Biochemist: This site mixes small residues and exposed backbone with charged side chains. How does a binder cover such a surface and still satisfy its polar groups? The target is the UPF0125 protein SALB1_3432 from an unclassified Salinisphaera, possibly just one domain.

Target sequence: MKQVDVVFALPGRCWRESVRIQAHATAAQVANASGLDAVCRAETGQAPSAYGVYGRKIGGEQVIADGQRLELYRPLTADPRERRRRRAGTDGAAPTA

Starting nanobody, numbered sequentially rather than by an antibody scheme: QVQLVESGGGLVQAGGTLKLSCAASGSISSFINVAWYRQAPGKQRELVASISIFGSIDYADSVKGRFTISKDNAENTLYLRMNSLKPEDTAVYYCKALSLSGGELTTYWGQGTQVTVSS

The two are predicted to dock like this:
């Protein structure tokens, strides 16, 4: 068993959960079990763009060590530059916010 | 506030089946993640299975292929069907729910139901 802290942040908002899970659980498994993957989807409409530990991006299949803090990175559509690109798109859809 | 009440535990022989229920006292529409945890004597509470509002399901390896998590939104109830039970599955089983409302995340825990698997 291991204890992993999970964080997800948007501008001006942050969510934290702690999970006790099997020792070989991966970043993706920890993120799902913590519920913060679902928070990201509910608040932004998309999955996290990446995972990280102490600011270093890691793969979803990487095992998280006991006592580490898993970071969920916001989706690109929550990025102001990505939202601008979507509004400028040429797909014929009505402009989006 | 929401209350979670587990039921369906009991004594069963190895190889047996149980179905646990977790009834919510109110609407579960704000539940973004629900899970079953268990705590065996002398051990810390561990994740058994989880399901998100978006359909992602995870199992502990020790139960994968034997246990099935599900939910019924119309009945406000979470389930854990446990097949091929082993003495190692003996524990108090807890229901957990995460509710997201207005950007605020709230955790609810049930009181637990005892599962005892005799060899």
């Amino acid at each position: 068993m291991k204890q992993v802290d999970v964080v997800f942040a948007l501008p001006g908002r942050c969510w934290r959960e702690s999970v006790r899970i099997q020792a070989h659980a991966t970043a993706a498994q920890v993120a799902n079990a913590s519920g913060l993957d679902a928070v990201c989807r509910a608040e932004t409409g998309q999955a996290p763009s990446a995972y990280g530990v102490y600011g270093r991006k890691i793969g979803g299949e990487q095992v998280i060590a006991d006592g580490q803090r898993l970071e969920l990175y916001r989706p690109l559509t929550a990025d102001p530059r990505e939202r601008r690109r979507r509004r400028a798109g040429t797909d014929g859809a009505a402009p989006t916010a | 506030q929401v209350q979670l009440v587990e039921s369906g535990g009991g004594l069963v022989q190895a190889g047996g089946t149980l179905k646990l229920s977790c009834a919510a006292s109110g609407s579960i529409s704000s539940f973004i993640n629900v899970a079953w945890y268990r705590q065996a004597p002398g051990k810390q509470r561990e994740l058994v299975a989880s399901i998100s509002i978006f359909g992602s399901i995870d199992y502990a390896d020790s139960v994968k292929g034997r246990f099935t998590i599900s939910k019924d939104n119309a009945e406000n109830t979470l389930y854990l069907r446990m097949n091929s039970l082993k003495p190692e599955d003996t524990a108090v089983y807890y229901c957990k729910a995460l509710s997201l409302s207005g950007g605020e995340l709230t955790t609810y825990w049930g009181q637990g139901t005892q599962v005892t698997v005799s060899s």

Structural biologist: Every structure and binding effect we discuss is computed, not measured. The nanobody's CDR loops lie against a helical stretch and a neighboring strand of the target, with framework residues contributing too.

Biochemist: What does p.Ile32Lys + p.Leu98His do, in CDR1 and CDR3?

Structural biologist: It is computed to be strongly unfavorable. Ile32 rests on target Ala38 and Val39, and Leu98 on target Glu17, but the variant has no reliable pose. A charge may suit that nonpolar patch poorly, though neither edit is isolated.

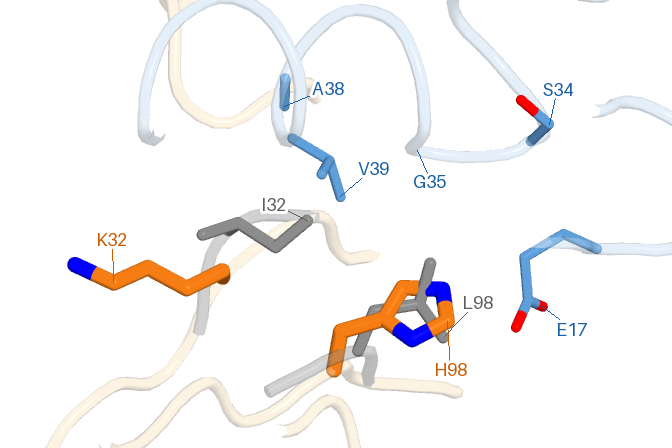
The p.Ile32Lys + p.Leu98His variant is overlaid near target Glu17, Ala38 and Val39, with old side chains gray, new ones orange and target residues blue. The close-ups each come from a single predicted structure, whose polar contacts are dashed; the description keeps to bonds found in a majority of the models.

Biochemist: And p.Ser52Arg, in CDR2?

Structural biologist: That is computed to be very unfavorable. Ser52 only grazes target Ala38, and with arginine the binder cannot be placed confidently. Perhaps a long, charged side chain has no room there.

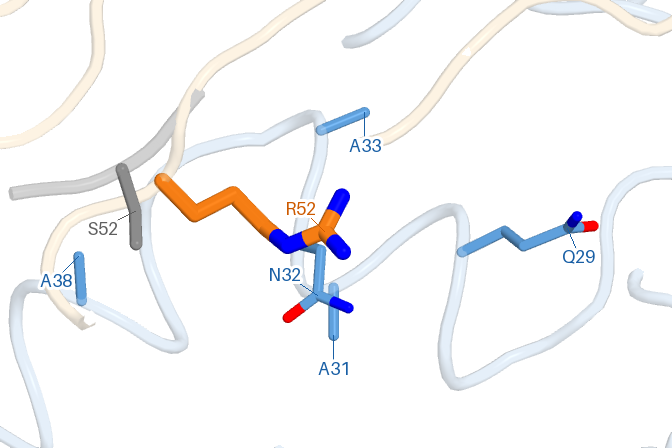
The p.Ser52Arg variant is overlaid near target Asn32, Ala33 and Ala38.

Biochemist: How about p.Leu98Asn?

Structural biologist: The effect is computed to be unfavorable. Asparagine hardly reaches target Glu17, where leucine packs, and binder Asn33 loses its hydrogen bond to the backbone of target Asn32. Leucine's nonpolar bulk probably helps seat this region.

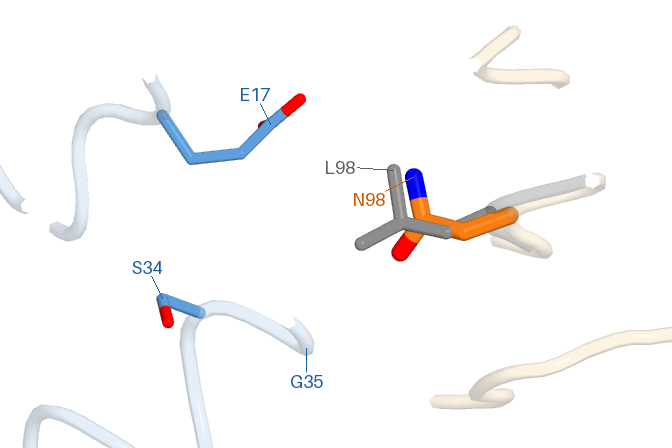
The p.Leu98Asn edit is shown with target Glu17, Ser34 and Gly35.

Biochemist: What happens with p.Phe54Met, in CDR2?

Structural biologist: It is computed to be heavily unfavorable. Phe54 covers target Ala38, Arg41 and Ala42, whereas methionine just brushes Arg41 and Gly45. The pose shifts, making some new contacts but breaking the hydrogen bonds from binder Asn33 and Gln44. A flexible chain seems a poor substitute for a flat ring.

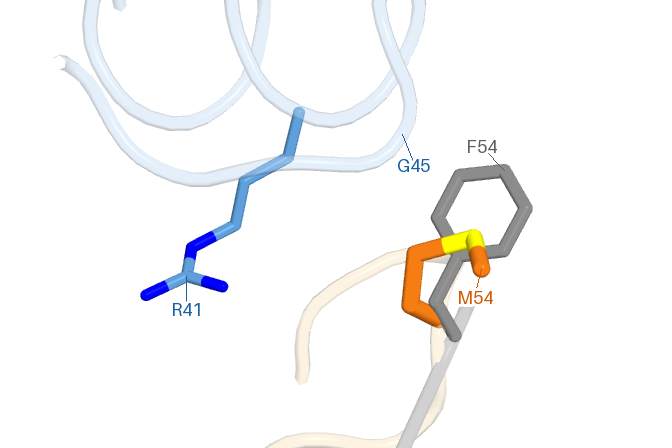
The p.Phe54Met edit is shown with target Arg41 and Gly45, the old binder overlaid on the new pose.

Biochemist: And p.Phe54Leu?

Structural biologist: Leucine is computed to be unfavorable, though less so. It keeps target Ala38 and Arg41 but misses Ala42, suggesting that reach along the helix matters.

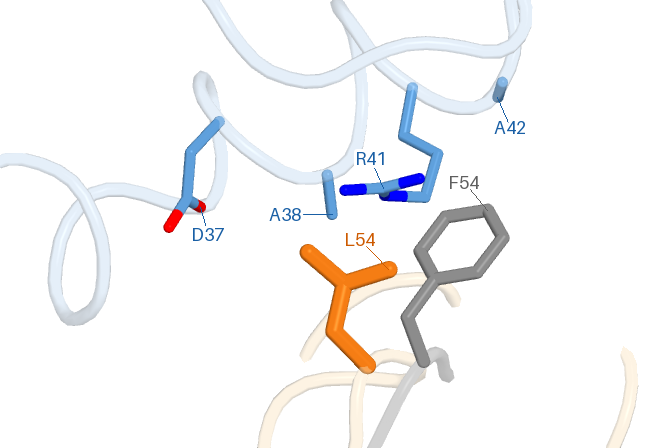
The p.Phe54Leu edit is shown with target Ala38, Arg41 and Ala42.

Biochemist: What about p.Leu98Tyr?

Structural biologist: This variant is computed to be markedly unfavorable. Tyrosine trades target Glu17 for packing on Ala33, Ser34 and Gly35, hydrogen bonding to the backbone of the first two. But the pose moves: binder Phe54 leaves target Ala38 and Ala42, and binder Gln44 loses its bond to target Arg20. The new bonds apparently cannot repay those losses.

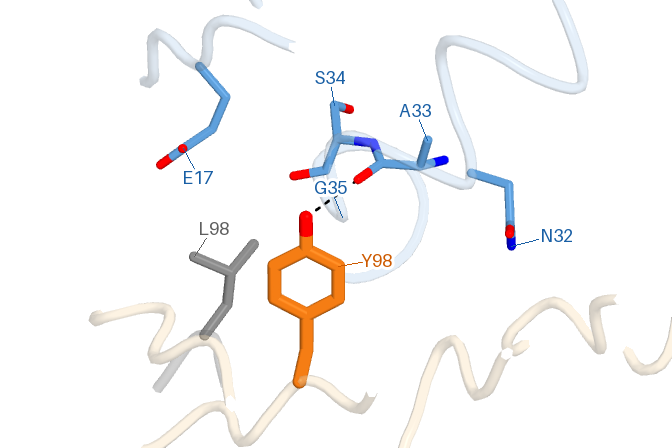
The p.Leu98Tyr edit is shown with target Glu17, Ala33, Ser34 and Gly35.

Biochemist: How does p.Leu105Phe fare, in CDR3?

Structural biologist: It is computed to be strongly unfavorable. Leu105 nestles against target Trp15, Glu17 and Val39, while phenylalanine yields no dependable pose. The ring may be the wrong shape for that space.

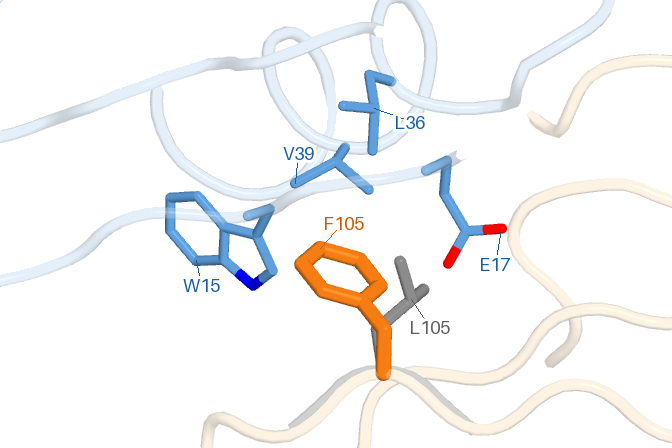
The p.Leu105Phe variant is overlaid near target Trp15, Glu17 and Val39.

Biochemist: And p.Phe31Leu + p.Asn33Phe, both in CDR1?

Structural biologist: The pair is computed to be favorable and becomes the incumbent. Binder position 31 makes no steady contact either way. Phe33 gives up asparagine's hydrogen bond but spreads over target Ala33, Ser34 and Gly35, small residues that let a ring approach the backbone. Binder Leu98 also gains target Gly35, and binder Asp61 gains target Gln22. The added packing is a plausible cause, but the edits are not separated.

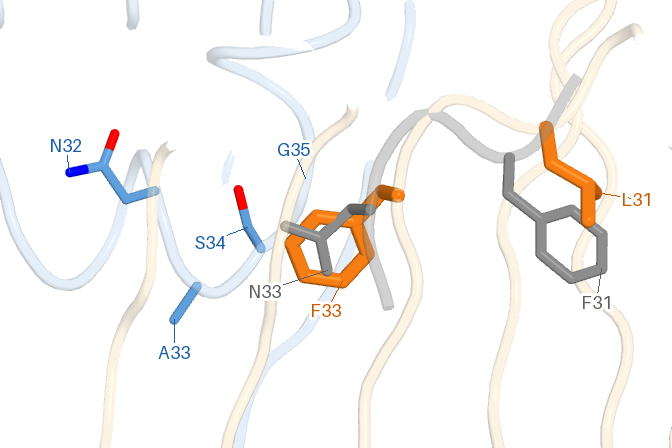
The p.Phe31Leu + p.Asn33Phe edits are shown with target Asn32, Ala33, Ser34 and Gly35.

Biochemist: On that incumbent, what does p.Phe54Val + p.Leu98Ala do?

Structural biologist: Together they are computed to be very unfavorable. Both shorten side chains that pack, Phe54 on the target helix and Leu98 on target Glu17 and Gly35, and no trustworthy pose remains. Either or both could be responsible.

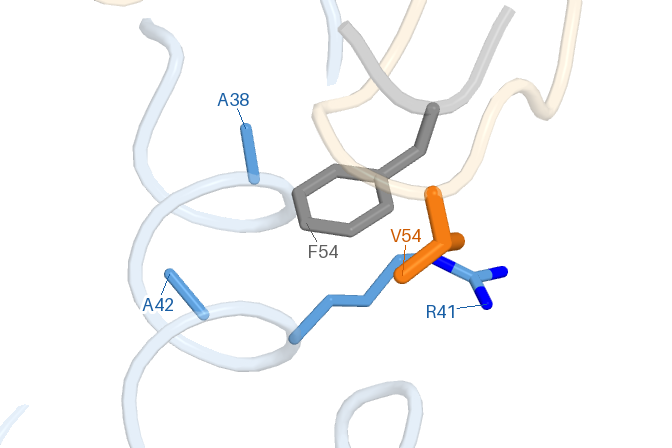
The p.Phe54Val edit is shown with target Ala38, Arg41 and Ala42.

Biochemist: What of p.Leu100Asn, in CDR3?

Structural biologist: The change is computed to be sharply unfavorable. Leu100 lies against target Val39 and Glu43, and with asparagine the pose becomes uncertain. An amide is presumably costly to bury against valine.

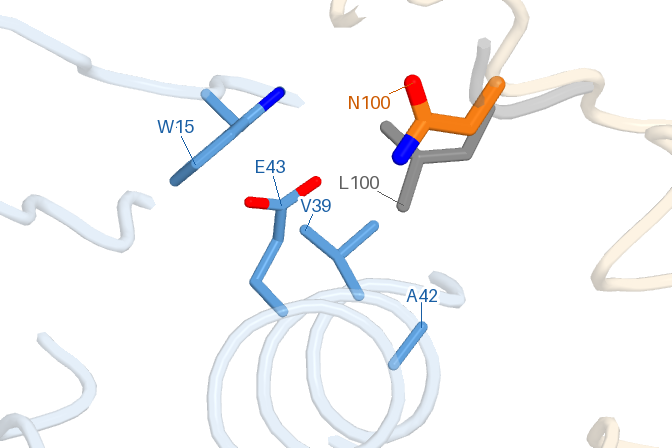
The p.Leu100Asn variant is overlaid near target Val39 and Glu43.

Biochemist: And p.Leu105Ala?

Structural biologist: Alanine is computed to be highly unfavorable. It loses target Glu17 and Val39 and scarcely meets Trp15. Since phenylalanine also fares badly, this spot seems to need leucine's size and shape.

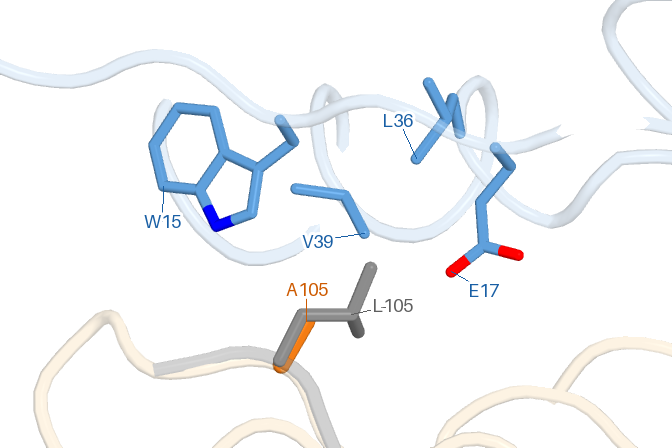
The p.Leu105Ala edit is shown with target Trp15, Glu17 and Val39.

Biochemist: What comes of p.Asp58Phe, in CDR2?

Structural biologist: It is computed to be favorable and joins the incumbent. By now Asp58 only skims target Gln29, Asn32 and Ala33, whereas phenylalanine packs on Ile21, Gln22, Gln29 and Ala33. The backbone of binder Ile57 gains a hydrogen bond to target Asn32, and binder Asp61 gains one to target Gln22. The ring probably fills space that the short, charged aspartate uses poorly.

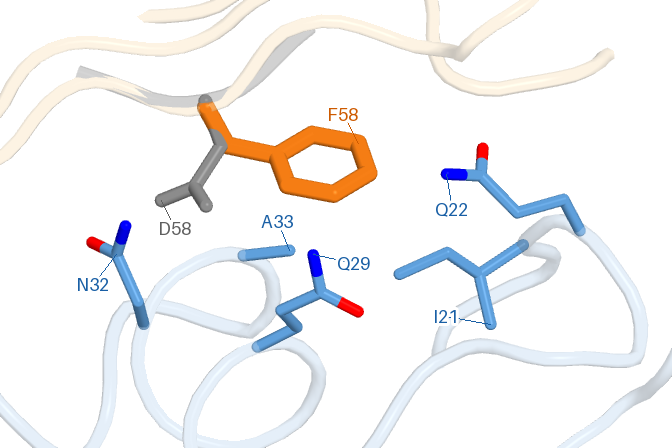
The p.Asp58Phe edit is shown with target Ile21, Gln22, Gln29 and Ala33.

Biochemist: And p.Ser52Asp + p.Ile57Pro, in the same loop?

Structural biologist: That combination is computed to be strongly unfavorable. Position 52 loses its light touch on target Ala38, position 57 loses its bond to target Asn32, and binder Phe54 slips off target Ala38 and Ala42. Proline's constrained backbone or the new charge could disturb the loop.

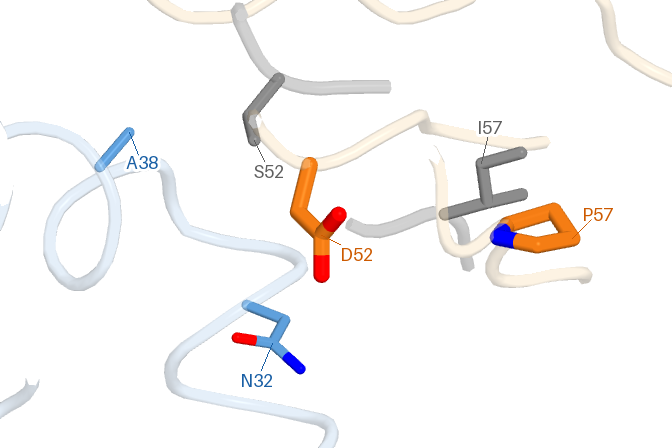
The p.Ser52Asp + p.Ile57Pro edits are shown with target Asn32 and Ala38.

Biochemist: How about p.Phe33Leu + p.Ile57Met?

Structural biologist: The result is computed to be unfavorable. Met57 preserves the backbone bond to target Asn32, but Leu33 keeps only target Gly35, losing Ala33 and Ser34. Reduced coverage may explain it, although methionine could contribute.

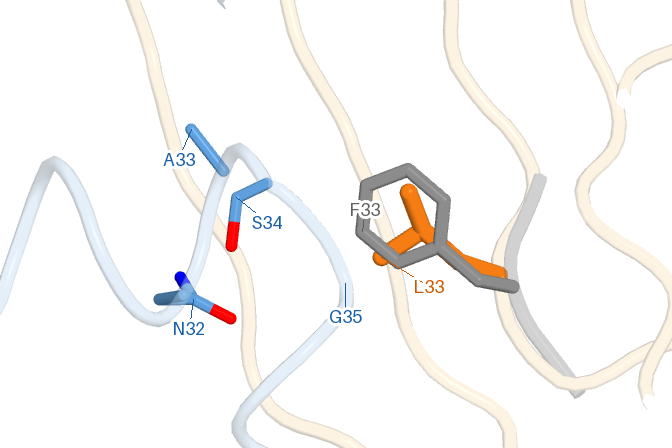
The p.Phe33Leu edit is shown with target Ala33, Ser34 and Gly35.

Biochemist: What does p.Phe54Leu do in this incumbent?

Structural biologist: Here it is computed to be strongly unfavorable, a larger penalty than before. Leucine retains only target Arg41, and binder Ile57 loses its bond to target Asn32. An edit's cost can depend on its background.

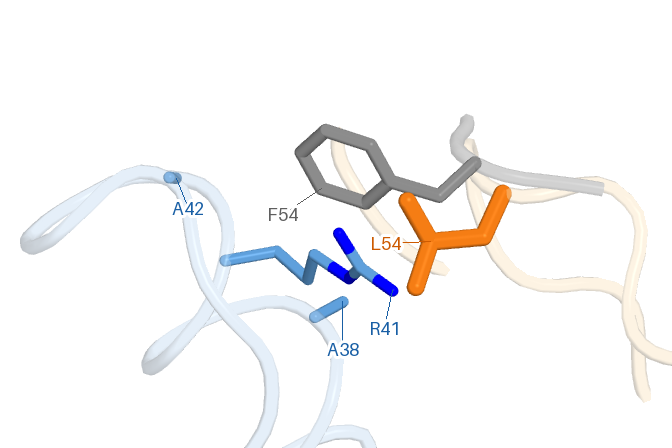
The p.Phe54Leu edit is shown with target Ala38, Arg41 and Ala42.

Biochemist: And p.Phe33Leu + p.Ile57Val?

Structural biologist: This pairing is computed to be unfavorable. Leu33 again packs only on target Gly35, and Val57 loses steady contact with the target. Both Leu33 variants fall behind whether or not the bond at 57 survives, which points toward the missing ring without proving it.

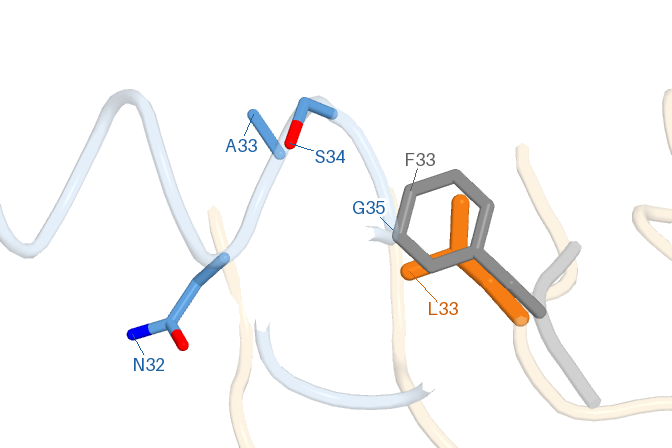
The p.Phe33Leu edit is shown with target Asn32, Ala33, Ser34 and Gly35.

Biochemist: Which design comes out best overall?

Structural biologist: The one carrying p.Phe31Leu + p.Asn33Phe + p.Asp58Phe. It is computed to be far more favorable than the start, with a confidently predicted interface.

Final sequence: QVQLVESGGGLVQAGGTLKLSCAASGSISSLIFVAWYRQAPGKQRELVASISIFGSIFYADSVKGRFTISKDNAENTLYLRMNSLKPEDTAVYYCKALSLSGGELTTYWGQGTQVTVSS

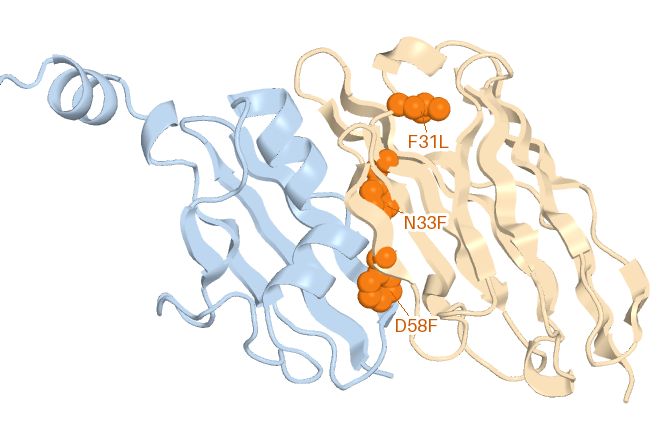
The final complex shows the target in pale blue, the binder in pale orange and the side chains changed from the start as orange spheres.

Biochemist: So what does this target want from a binder?

Structural biologist: The predictions favor aromatic rings at binder position 54, across target Ala38, Arg41 and Ala42; at 58, against target Ile21, Gln22, Gln29 and Ala33; and probably at 33, over target Ala33 to Gly35. They favor leucine at binder 98, 100 and 105, the last two sharing target Val39 with binder Ile32.

Polar contacts complete the model, though their individual worth is untested. Binder Gln44 bonds to target Arg20, binder Asp61 to target Gln22 and His24, and the backbones of binder Ile57 and Gly103 to target Asn32 and Trp15, respectively. Binder Lys96 forms a salt bridge with target Glu17.

The predictions argue against shrinking the packing side chains or making them polar, against rings at 98 or 105, and against arginine at 52. Lysine at 32, aspartate at 52 and proline at 57 are suspect too, but appear only in paired edits.